# Design review: an antibody Fv against bacterial glycine cleavage system H protein

The starting design is an antibody Fv modelled against a bacterial glycine cleavage system H protein.

Target sequence: MSEVPQNRNYLSSHEWAMPEDDHIVVGITEFAASELGELVYIELPEIGSEVHFDQQFGEIESVKAVSALNSPINGTVVEINSALVESQEAISETPYDDGWMMKIKPAEDSGMDNLLSPQDYESQLSE

Starting design: VH: QVQLVQSGAEVKKPGASVKVSCKAFGYTFTKYAIHWVRQAPGQGLEWVGWIFPSRGKTNYAQKFQGRVTMTRDTSISTAYMELSRLRSDDTAVYYCARAEMFGTGLGIWGQGTMVTVSS VL: DIQMTQSPSSVSASVGDRVTIACRASESIDNDLNWYQQRPGKAPQLLIYAASSLQSGVPSRFSGSGSGTDFTLTINSLQPEDFATYYCQQVLIVPLTFGGGTKLEIK

The predicted pose of the binder on its target:
């Protein structure tokens, strides 16, 4: 099992939130990508839309499964990784780097405090 | 708190259709796929398909393609499976089950709905 | 479609015994295998996912192993509530086919 990145925080549903300047970058973990298998589709939100803590912002589908993507924070979408719409491979290959999904300008009450630390998220994976 | 509650048992004649409902409680219905699995009396489990309630997207086992229709009503958090042109070997308990986030593990199951097809 | 073959079809055992159940896939499914328990008259219950990962709330006496085509469910120190039928399911690609089941009976 690959190490869980220490520079971001996590939802129990396997989304991550990483501070980058005045924005928050969002994606899913290596564990989530491996559980899905070969990806075939992703739906990302429109720039300018609002996202809310623990609410669906998009969806992802593989050859065997489909699931919601849940926002780790409250805020406004300022950027999306539009390359993922054409090819989802980066999510599987580099989920913590090129597999990023959206960048959020956090709301004043972003909910960042409610996220799991890397240590707590890693504990969840091992039970 | 999290549970799936299915409609009651059905008795049908060959050639008829049946529509089984599966109402979700205690979680956000649109976030998780719902699978349908059936079990003929004394037999094993057979996967029928899944529906993703958010967009209503479906995936059916080829064996049922053309006879099964899965739908949902998100306003009442309810999934449905309709099977048409029933025959005696469709007699089974039909289960709905919720897949885990990002996976295919069926962690929450309905109680099952017995469908009996006899002349 | 990927066929899943379970063996034995039934097994009798006593409380406290160690029991193993086998599941074979018709082609490699890596570790994409789930195990379920079904008690008489009840819906199935997820025990193990990804061949060896224990579902939350499942007793540690259950374990899964294997990859590729050959998989095993092991119950250490059998308890009265473990008297049930066990199914494997391949989850590599739809249709997500189940094995035929193994019925575990108390001796």
């Amino acid at each position: 099992m690959s190490e869980v990145p220490q520079n971001r925080n996590y939802l129990s549903s396997h989304e991550w939130a990483m501070p980058e300047d005045d924005h928050i970058v969002v994606g899913i973990t290596e564990f989530a990508a491996s559980e899905l298998g070969e990806l075939v589709y992703i739906e990302l939100p429109e720039i300018g839309s609002e996202v809310h803590f623990d609410q669906q912002f998009g969806e992802i589908e593989s050859v065997k499964a489909v699931s919601a993507l849940n926002s780790p924070i409250n805020g406004t979408v300022v950027e999306i990784n539009s390359a993922l719409v054409e090819s989802q491979e980066a999510i599987s290959e580099t989920p913590y780097d090129d597999g990023w999904m959206m960048k959020i300008k956090p709301a004043e009450d972003s909910g960042m405090d409610n996220l799991l630390s890397p240590q707590d998220y890693e504990s969840q994976l091992s039970e | 708190q999290v549970q799936l509650v299915q409609s009651g048992a059905e008795v049908k004649k060959p050639g008829a259709s049946v529509k089984v409902s599966c109402k979700a409680f205690g979680y956000t219905f649109t976030k998780y796929a719902i699978h349908w699995v059936r079990q003929a009396p004394g037999q094993g489990l057979e996967w029928v398909g899944w529906i993703f309630p958010s967009r209503g997207k479906t995936n059916y086992a080829q064996k049922f393609q053309g006879r099964v229709t899965m739908t949902r009503d998100t306003s009442i958090s309810t999934a449905y499976m309709e099977l048409s042109r029933l025959r005696s070997d469709d007699t089974a308990v039909y289960y709905c089950a919720r897949a885990e986030m990002f996976g295919t593990g069926l962690g929450i199951w309905g109680q099952g709905t017995m469908v009996t097809v006899s002349s | 479609d990927i066929q899943m073959t379970q063996s034995p079809s039934s097994v009798s055992a006593s409380v406290g015994d160690r029991v193993t159940i086998a599941c074979r896939a018709s082609e490699s499914i890596d570790n994409d295998l789930n195990w379920y328990q079904q008690r008489p008259g009840k819906a199935p219950q997820l025990l193990i996912y990804a061949a060896s990962s224990l579902q939350s709330g499942v007793p540690s006496r259950f374990s899964g192993s294997g990859s590729g085509t050959d998989f095993t469910l092991t119950i250490n120190s059998l308890q009265p509530e473990d008297f049930a039928t066990y199914y494997c399911q391949q989850v590599l690609i739809v249709p997500l086919t189940f094995g035929g089941g193994t019925k575990l009976e108390i001796k």

Binder residues are marked HC (heavy chain) or LC (light chain), and unmarked residues belong to the target. Numbering runs sequentially along each chain and follows no antibody scheme. All structures here are computed models, and the binding outcomes are predictions drawn from them, with nothing measured.

The Fv sits over the target's strands around E59 and V66 and the connecting loop, which carries V63 and K64. From CDR-H3, HC F102 rests in a largely hydrophobic patch of H14, I28, A32, L36, I60, S67 and L69. In CDR-H2, HC W50 and HC F52 cover V66, while HC R55 pairs with E43 and E59, and HC K57 with E61. Further salt bridges join HC K31 to D54 and LC D32 to K64.

## Trial 1: HC G to H at position 105 and LC V to T at position 94

This variant's predicted binding outperforms the starting design, making it the current lead.

HC G105 in CDR-H3 has no lasting target contact, and histidine only grazes E35. In CDR-L3, LC V94 skims V63 and K64, whereas threonine settles against K64. HC W50 gains a hydrogen bond to the K64 backbone, and HC R55 loses its packing against E59. Threonine has valine's shape with a hydroxyl replacing a methyl, which may suit this charged loop, although the trial cannot divide the credit between the substitutions.

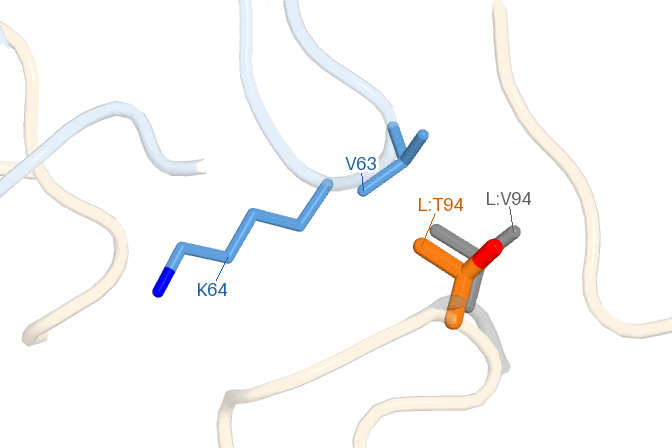
LC V to T at position 94 beside V63 and K64, with the old side chain gray, the new one orange and target residues blue. Each close-up shows one of several predicted models, with close polar atoms joined by dashes; some don't hold up in repeat predictions, and the text doesn't count them.

## Trial 2: HC M to I at position 101

If the binder takes on this isoleucine, its engagement with the target will likely be enhanced. The substitution joins the earlier pair in the current lead.

Both side chains lie against S13 from CDR-H3. HC K57 picks up V66, while packing is lost between HC K31 and N70, HC F52 and E59, and HC F102 and I28. These contacts do not readily explain the gain. One possibility is that branched isoleucine gives up less freedom on binding than flexible methionine.

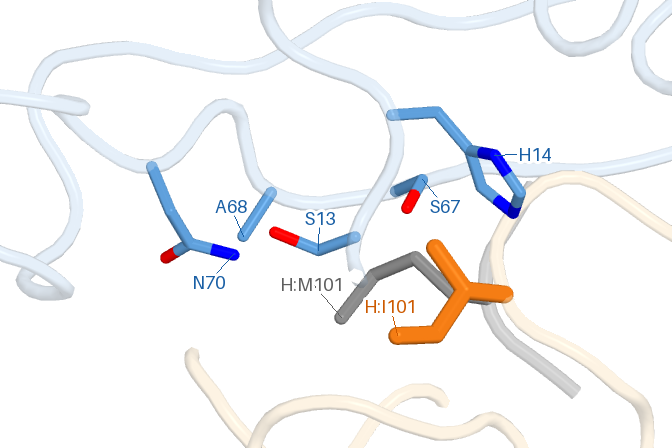
HC M to I at position 101, with S13, H14, S67, A68 and N70.

## Trial 3: LC V to I at position 91

Where this substitution is made, predicted affinity is preserved, and the current lead keeps valine.

Either residue hydrogen-bonds to K64 through the CDR-L3 backbone. That bond does not use the binder's side chain, and the extra carbon appears to fit without finding a new partner.

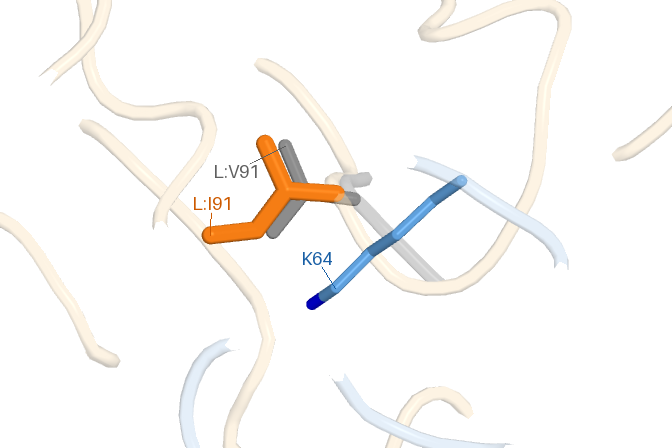
LC V to I at position 91, next to K64.

## Trial 4: HC S to T at position 54

The threonine variant looks like a wash in the models and is not carried forward.

In the current lead, HC S54 of CDR-H2 hydrogen-bonds to Q56. Threonine retains a hydroxyl but only brushes that residue, which suggests the bond contributes little, perhaps because water can replace it.

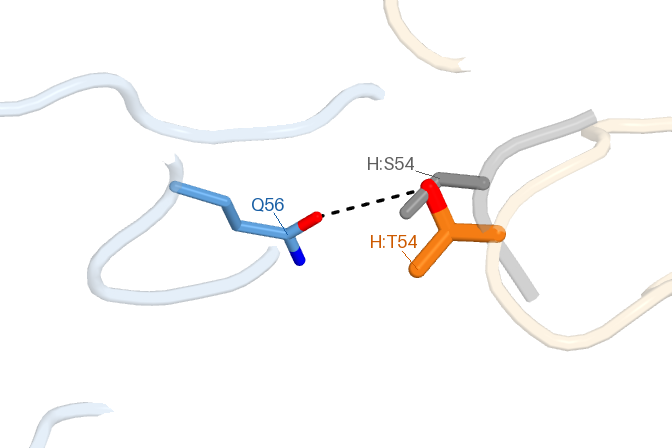
HC S to T at position 54, next to Q56.

## Trial 5: HC S to I at position 54 and LC L to F at position 92

In predicted binding, this variant underperforms the current lead, and neither substitution is kept.

HC I54 trades the hydrogen bond to Q56 for nonpolar packing. In CDR-L3, LC F92 stays at the fringe of V63 and K64, as leucine does. Elsewhere, HC W50 loses its packing against K64, and HC K57 leaves V66. Added bulk may disturb these neighbours, but either substitution could be responsible.

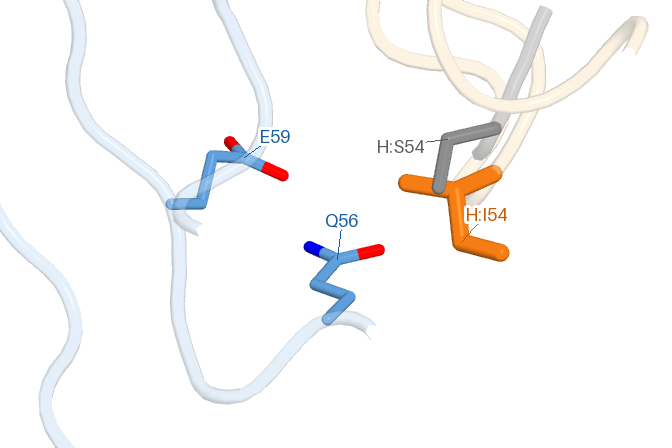
HC S to I at position 54, with Q56 and E59.

## Trial 6: HC F to L at position 52 and HC I to V at position 101

With these smaller side chains, engagement will likely be preserved. The current lead is unchanged.

HC F52 covers V66, S67 and A68, while leucine covers E59, V66 and S67. HC V101 has only glancing contact with S13 and S67, where isoleucine sits against S13. HC W50 shifts its packing from K64 to E61, HC F102 regains I28, and HC T104 meets A65. The HC R55 salt bridge to E59 and the HC K57 contact with V66 disappear. Gains and losses plausibly cancel, and an aromatic ring at HC position 52 seems dispensable.

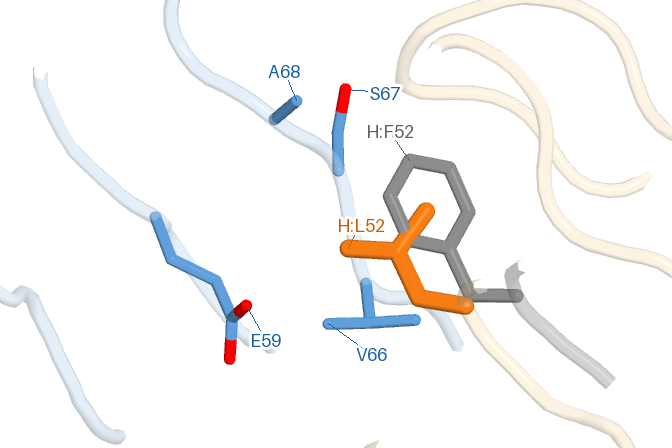
HC F to L at position 52, with E59, V66, S67 and A68.

## Trial 7: HC T to S at position 104 and LC I to P at position 93

Where both substitutions are made, modelled affinity slips, so the current lead stands.

In CDR-H3, HC S104 replaces threonine's packing against K64 with a hydrogen bond to its backbone. In CDR-L3, LC I93 rests on V63, which proline hardly reaches. HC W50 loses its hydrogen bond to K64 and its packing against K64 and A65. New contacts from HC K31, HC F52 and HC F102 apparently fail to offset a looser hold on this loop, though neither substitution is tested alone.

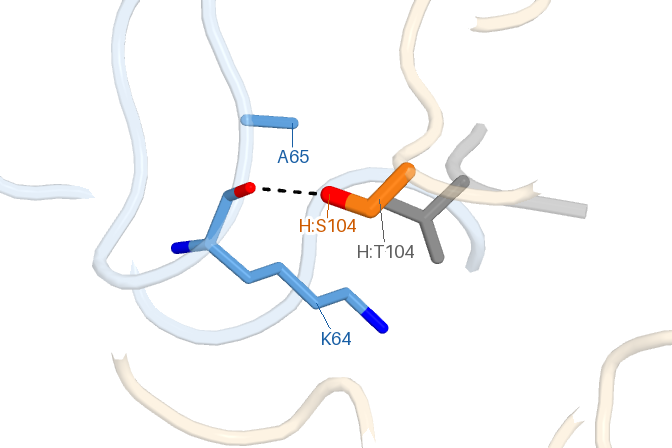
HC T to S at position 104, with K64 and A65.

## Trial 8: LC Y to S at position 49 and LC L to I at position 92

This pair looks about even with the current lead in the predictions and is not adopted.

Framework residue LC Y49 only grazes L125 in the current lead, and serine makes no consistent contact. At LC position 92, isoleucine skims V63 and K64 just as leucine does. HC K57 loses V66. Both substituted positions are peripheral, which probably explains the tolerance.

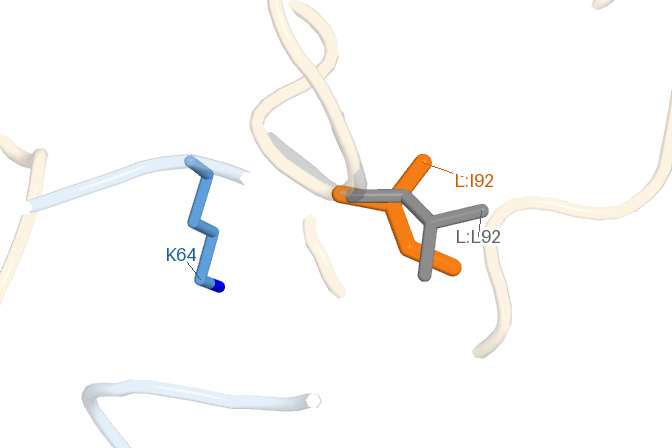
LC L to I at position 92, next to K64.

## Trial 9: LC S to N at position 56

The asparagine variant's computed binding parallels that of the current lead, which keeps serine.

From CDR-L2, serine scarcely reaches the target's C-terminal E127, while the longer asparagine lies against it. HC R55 loses its salt bridge to E59. Chain ends are often mobile, so the new contact may be worth little, or the lost bridge may offset it.

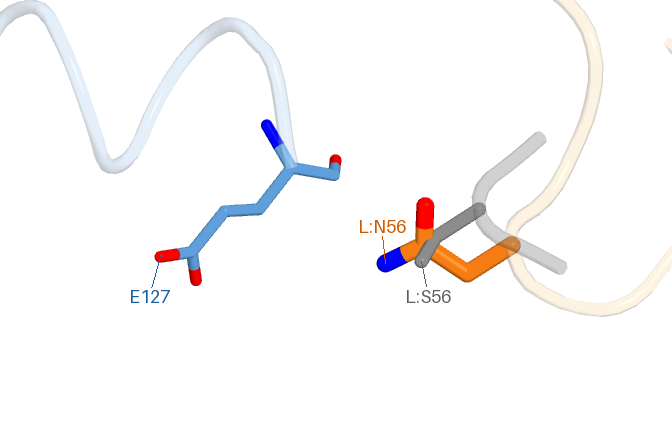
LC S to N at position 56, next to E127.

## Trial 10: LC T to I at position 94

If the binder takes on isoleucine here, its engagement will likely be impaired. Threonine stays.

LC T94 sits against K64, whereas isoleucine only brushes V63 and K64. Neighbouring LC I93 loses V63 and HC K57 loses V66, although HC K31 gains A68 and N70 and HC F52 gains E59. This isolated substitution suggests that a small polar side chain fits the loop better than a larger hydrophobic one.

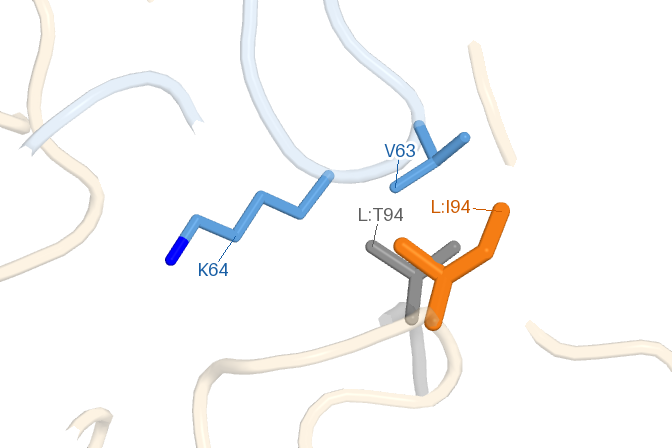
LC T to I at position 94, with V63 and K64.

## Trial 11: HC F to I at position 102

With this substitution, predicted affinity holds about level, and the current lead retains phenylalanine.

Isoleucine keeps H14, A32 and L36 and adds E35, but gives up I60, S67, L69 and the backbone hydrogen bond with L36. New hydrogen bonds link the HC I101 backbone to S67 and LC T94 to the V63 backbone, while HC R55 loses its bridge to E59 and HC K57 leaves V66. The patch seems to accept a smaller hydrophobic residue, perhaps because those new bonds compensate.

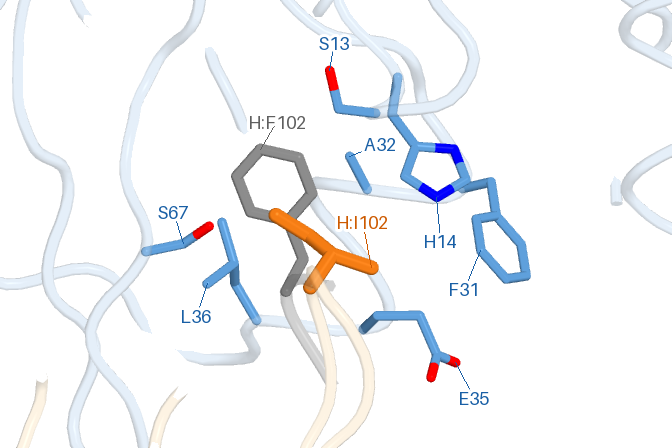
HC F to I at position 102, with S13, H14, F31, A32, E35, L36 and S67.

## Trial 12: LC T to E at position 94

Frankly, the glutamate variant looks like a large step backward in predicted binding, and it is dropped.

Glutamate might be expected to pair with K64, yet it forms no salt bridge and loses threonine's close fit. HC W50 also loses its hydrogen bond to K64 and its packing against K64 and A65. HC K31, HC F52 and HC T104 gain packing without rescuing the result. Because LC D32 already pairs with K64, another carboxylate may pay the cost of shedding water with little return.

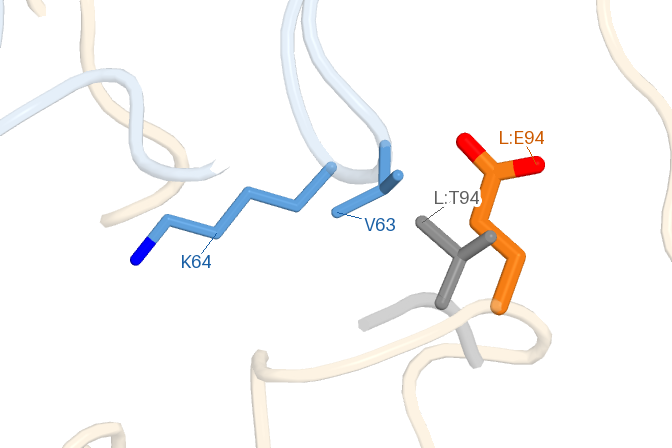
LC T to E at position 94, with V63 and K64.

## Trial 13: HC W to D at position 50

The aspartate variant's modelled binding underperforms the current lead by a wide margin, so tryptophan remains.

HC W50 spans K64, A65 and V66 and hydrogen-bonds to the K64 backbone. Aspartate offers neither the broad surface nor the hydrogen-bond donor, and it merely grazes K64. HC F102 regains I28 and a backbone hydrogen bond to S67, apparently to little effect. Negative charge may also be unwelcome near this acidic target.

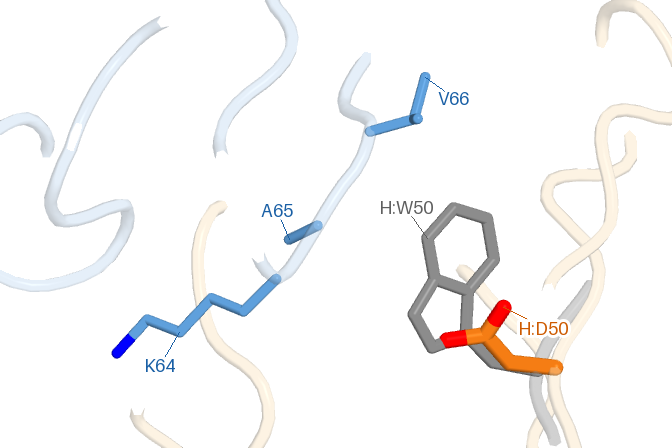
HC W to D at position 50, with K64, A65 and V66.

## Trial 14: LC V to Y at position 91

Where tyrosine is introduced, expected affinity slips, and the current lead keeps valine.

The backbone hydrogen bond to K64 survives, but LC I93 comes away from V63. HC K31 gains N70, and the HC F102 backbone bonds to S67. Since isoleucine is tolerated at LC position 91, the much larger ring may alter how CDR-L3 meets the target loop.

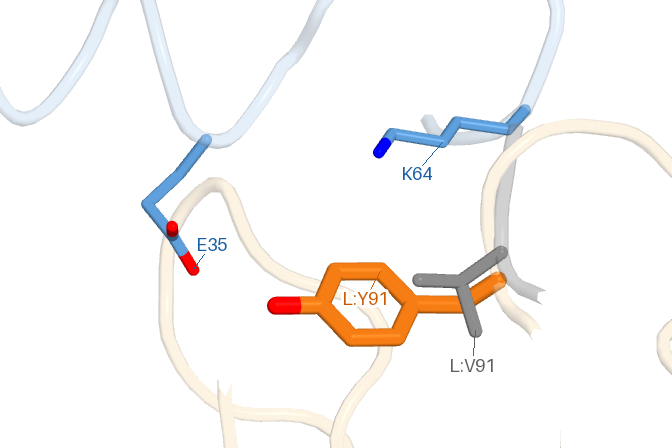
LC V to Y at position 91, with E35 and K64.

## Trial 15: HC F to Q at position 52

The glutamine variant looks like an improvement in the predictions and becomes the current lead.

Phenylalanine lies across V66, S67 and A68, while glutamine keeps only V66, so the contacts do not explain the gain. With leucine roughly neutral in a paired trial, polarity may matter more than size here, near acidic E59.

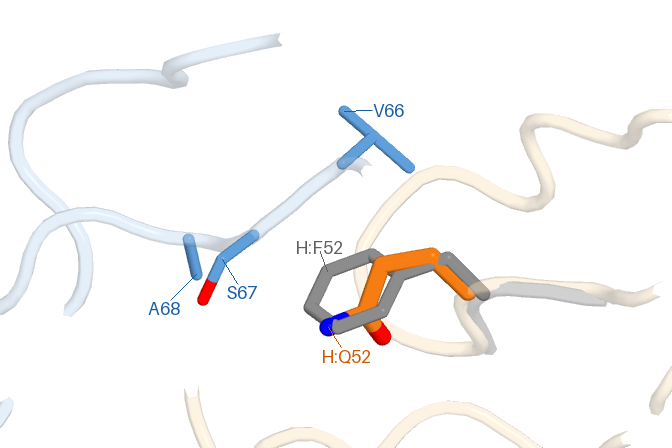
HC F to Q at position 52, with V66, S67 and A68.

## The final design and what the target favors

The best design is that of trial 15, predicted to bind far better than the start, with a confidently modelled interface. It carries HC F to Q at position 52, HC M to I at position 101, HC G to H at position 105 and LC V to T at position 94. The histidine's own contribution is never isolated.

Final design: VH: QVQLVQSGAEVKKPGASVKVSCKAFGYTFTKYAIHWVRQAPGQGLEWVGWIQPSRGKTNYAQKFQGRVTMTRDTSISTAYMELSRLRSDDTAVYYCARAEIFGTHLGIWGQGTMVTVSS VL: DIQMTQSPSSVSASVGDRVTIACRASESIDNDLNWYQQRPGKAPQLLIYAASSLQSGVPSRFSGSGSGTDFTLTINSLQPEDFATYYCQQVLITPLTFGGGTKLEIK

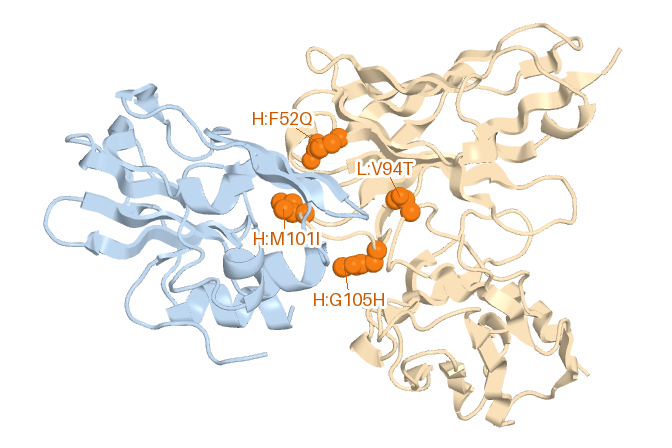
The whole final complex, with the target pale blue, the binder pale orange and side chains that differ from the start as orange spheres.

Above all, the predictions favor a close hold on the target from V63 to V66. That means tryptophan at HC position 50 and small, neutral, polar threonine at LC position 94, supported by LC I93 on V63 and by LC D32, HC T104 and the LC V91 backbone on K64. They prefer glutamine to phenylalanine at HC position 52 and isoleucine to methionine at HC position 101. Hydrophobic phenylalanine or isoleucine serves at HC position 102, and valine or isoleucine at LC position 91. Basic HC K31, HC R55 and HC K57 complement the target's acidic residues, though no trial substitutes them.

The predictions argue most strongly against acidic residues at HC position 50 and LC position 94. They also disfavor isoleucine at LC position 94 and tyrosine at LC position 91, along with the pairings of HC I54 with LC F92 and HC S104 with LC P93.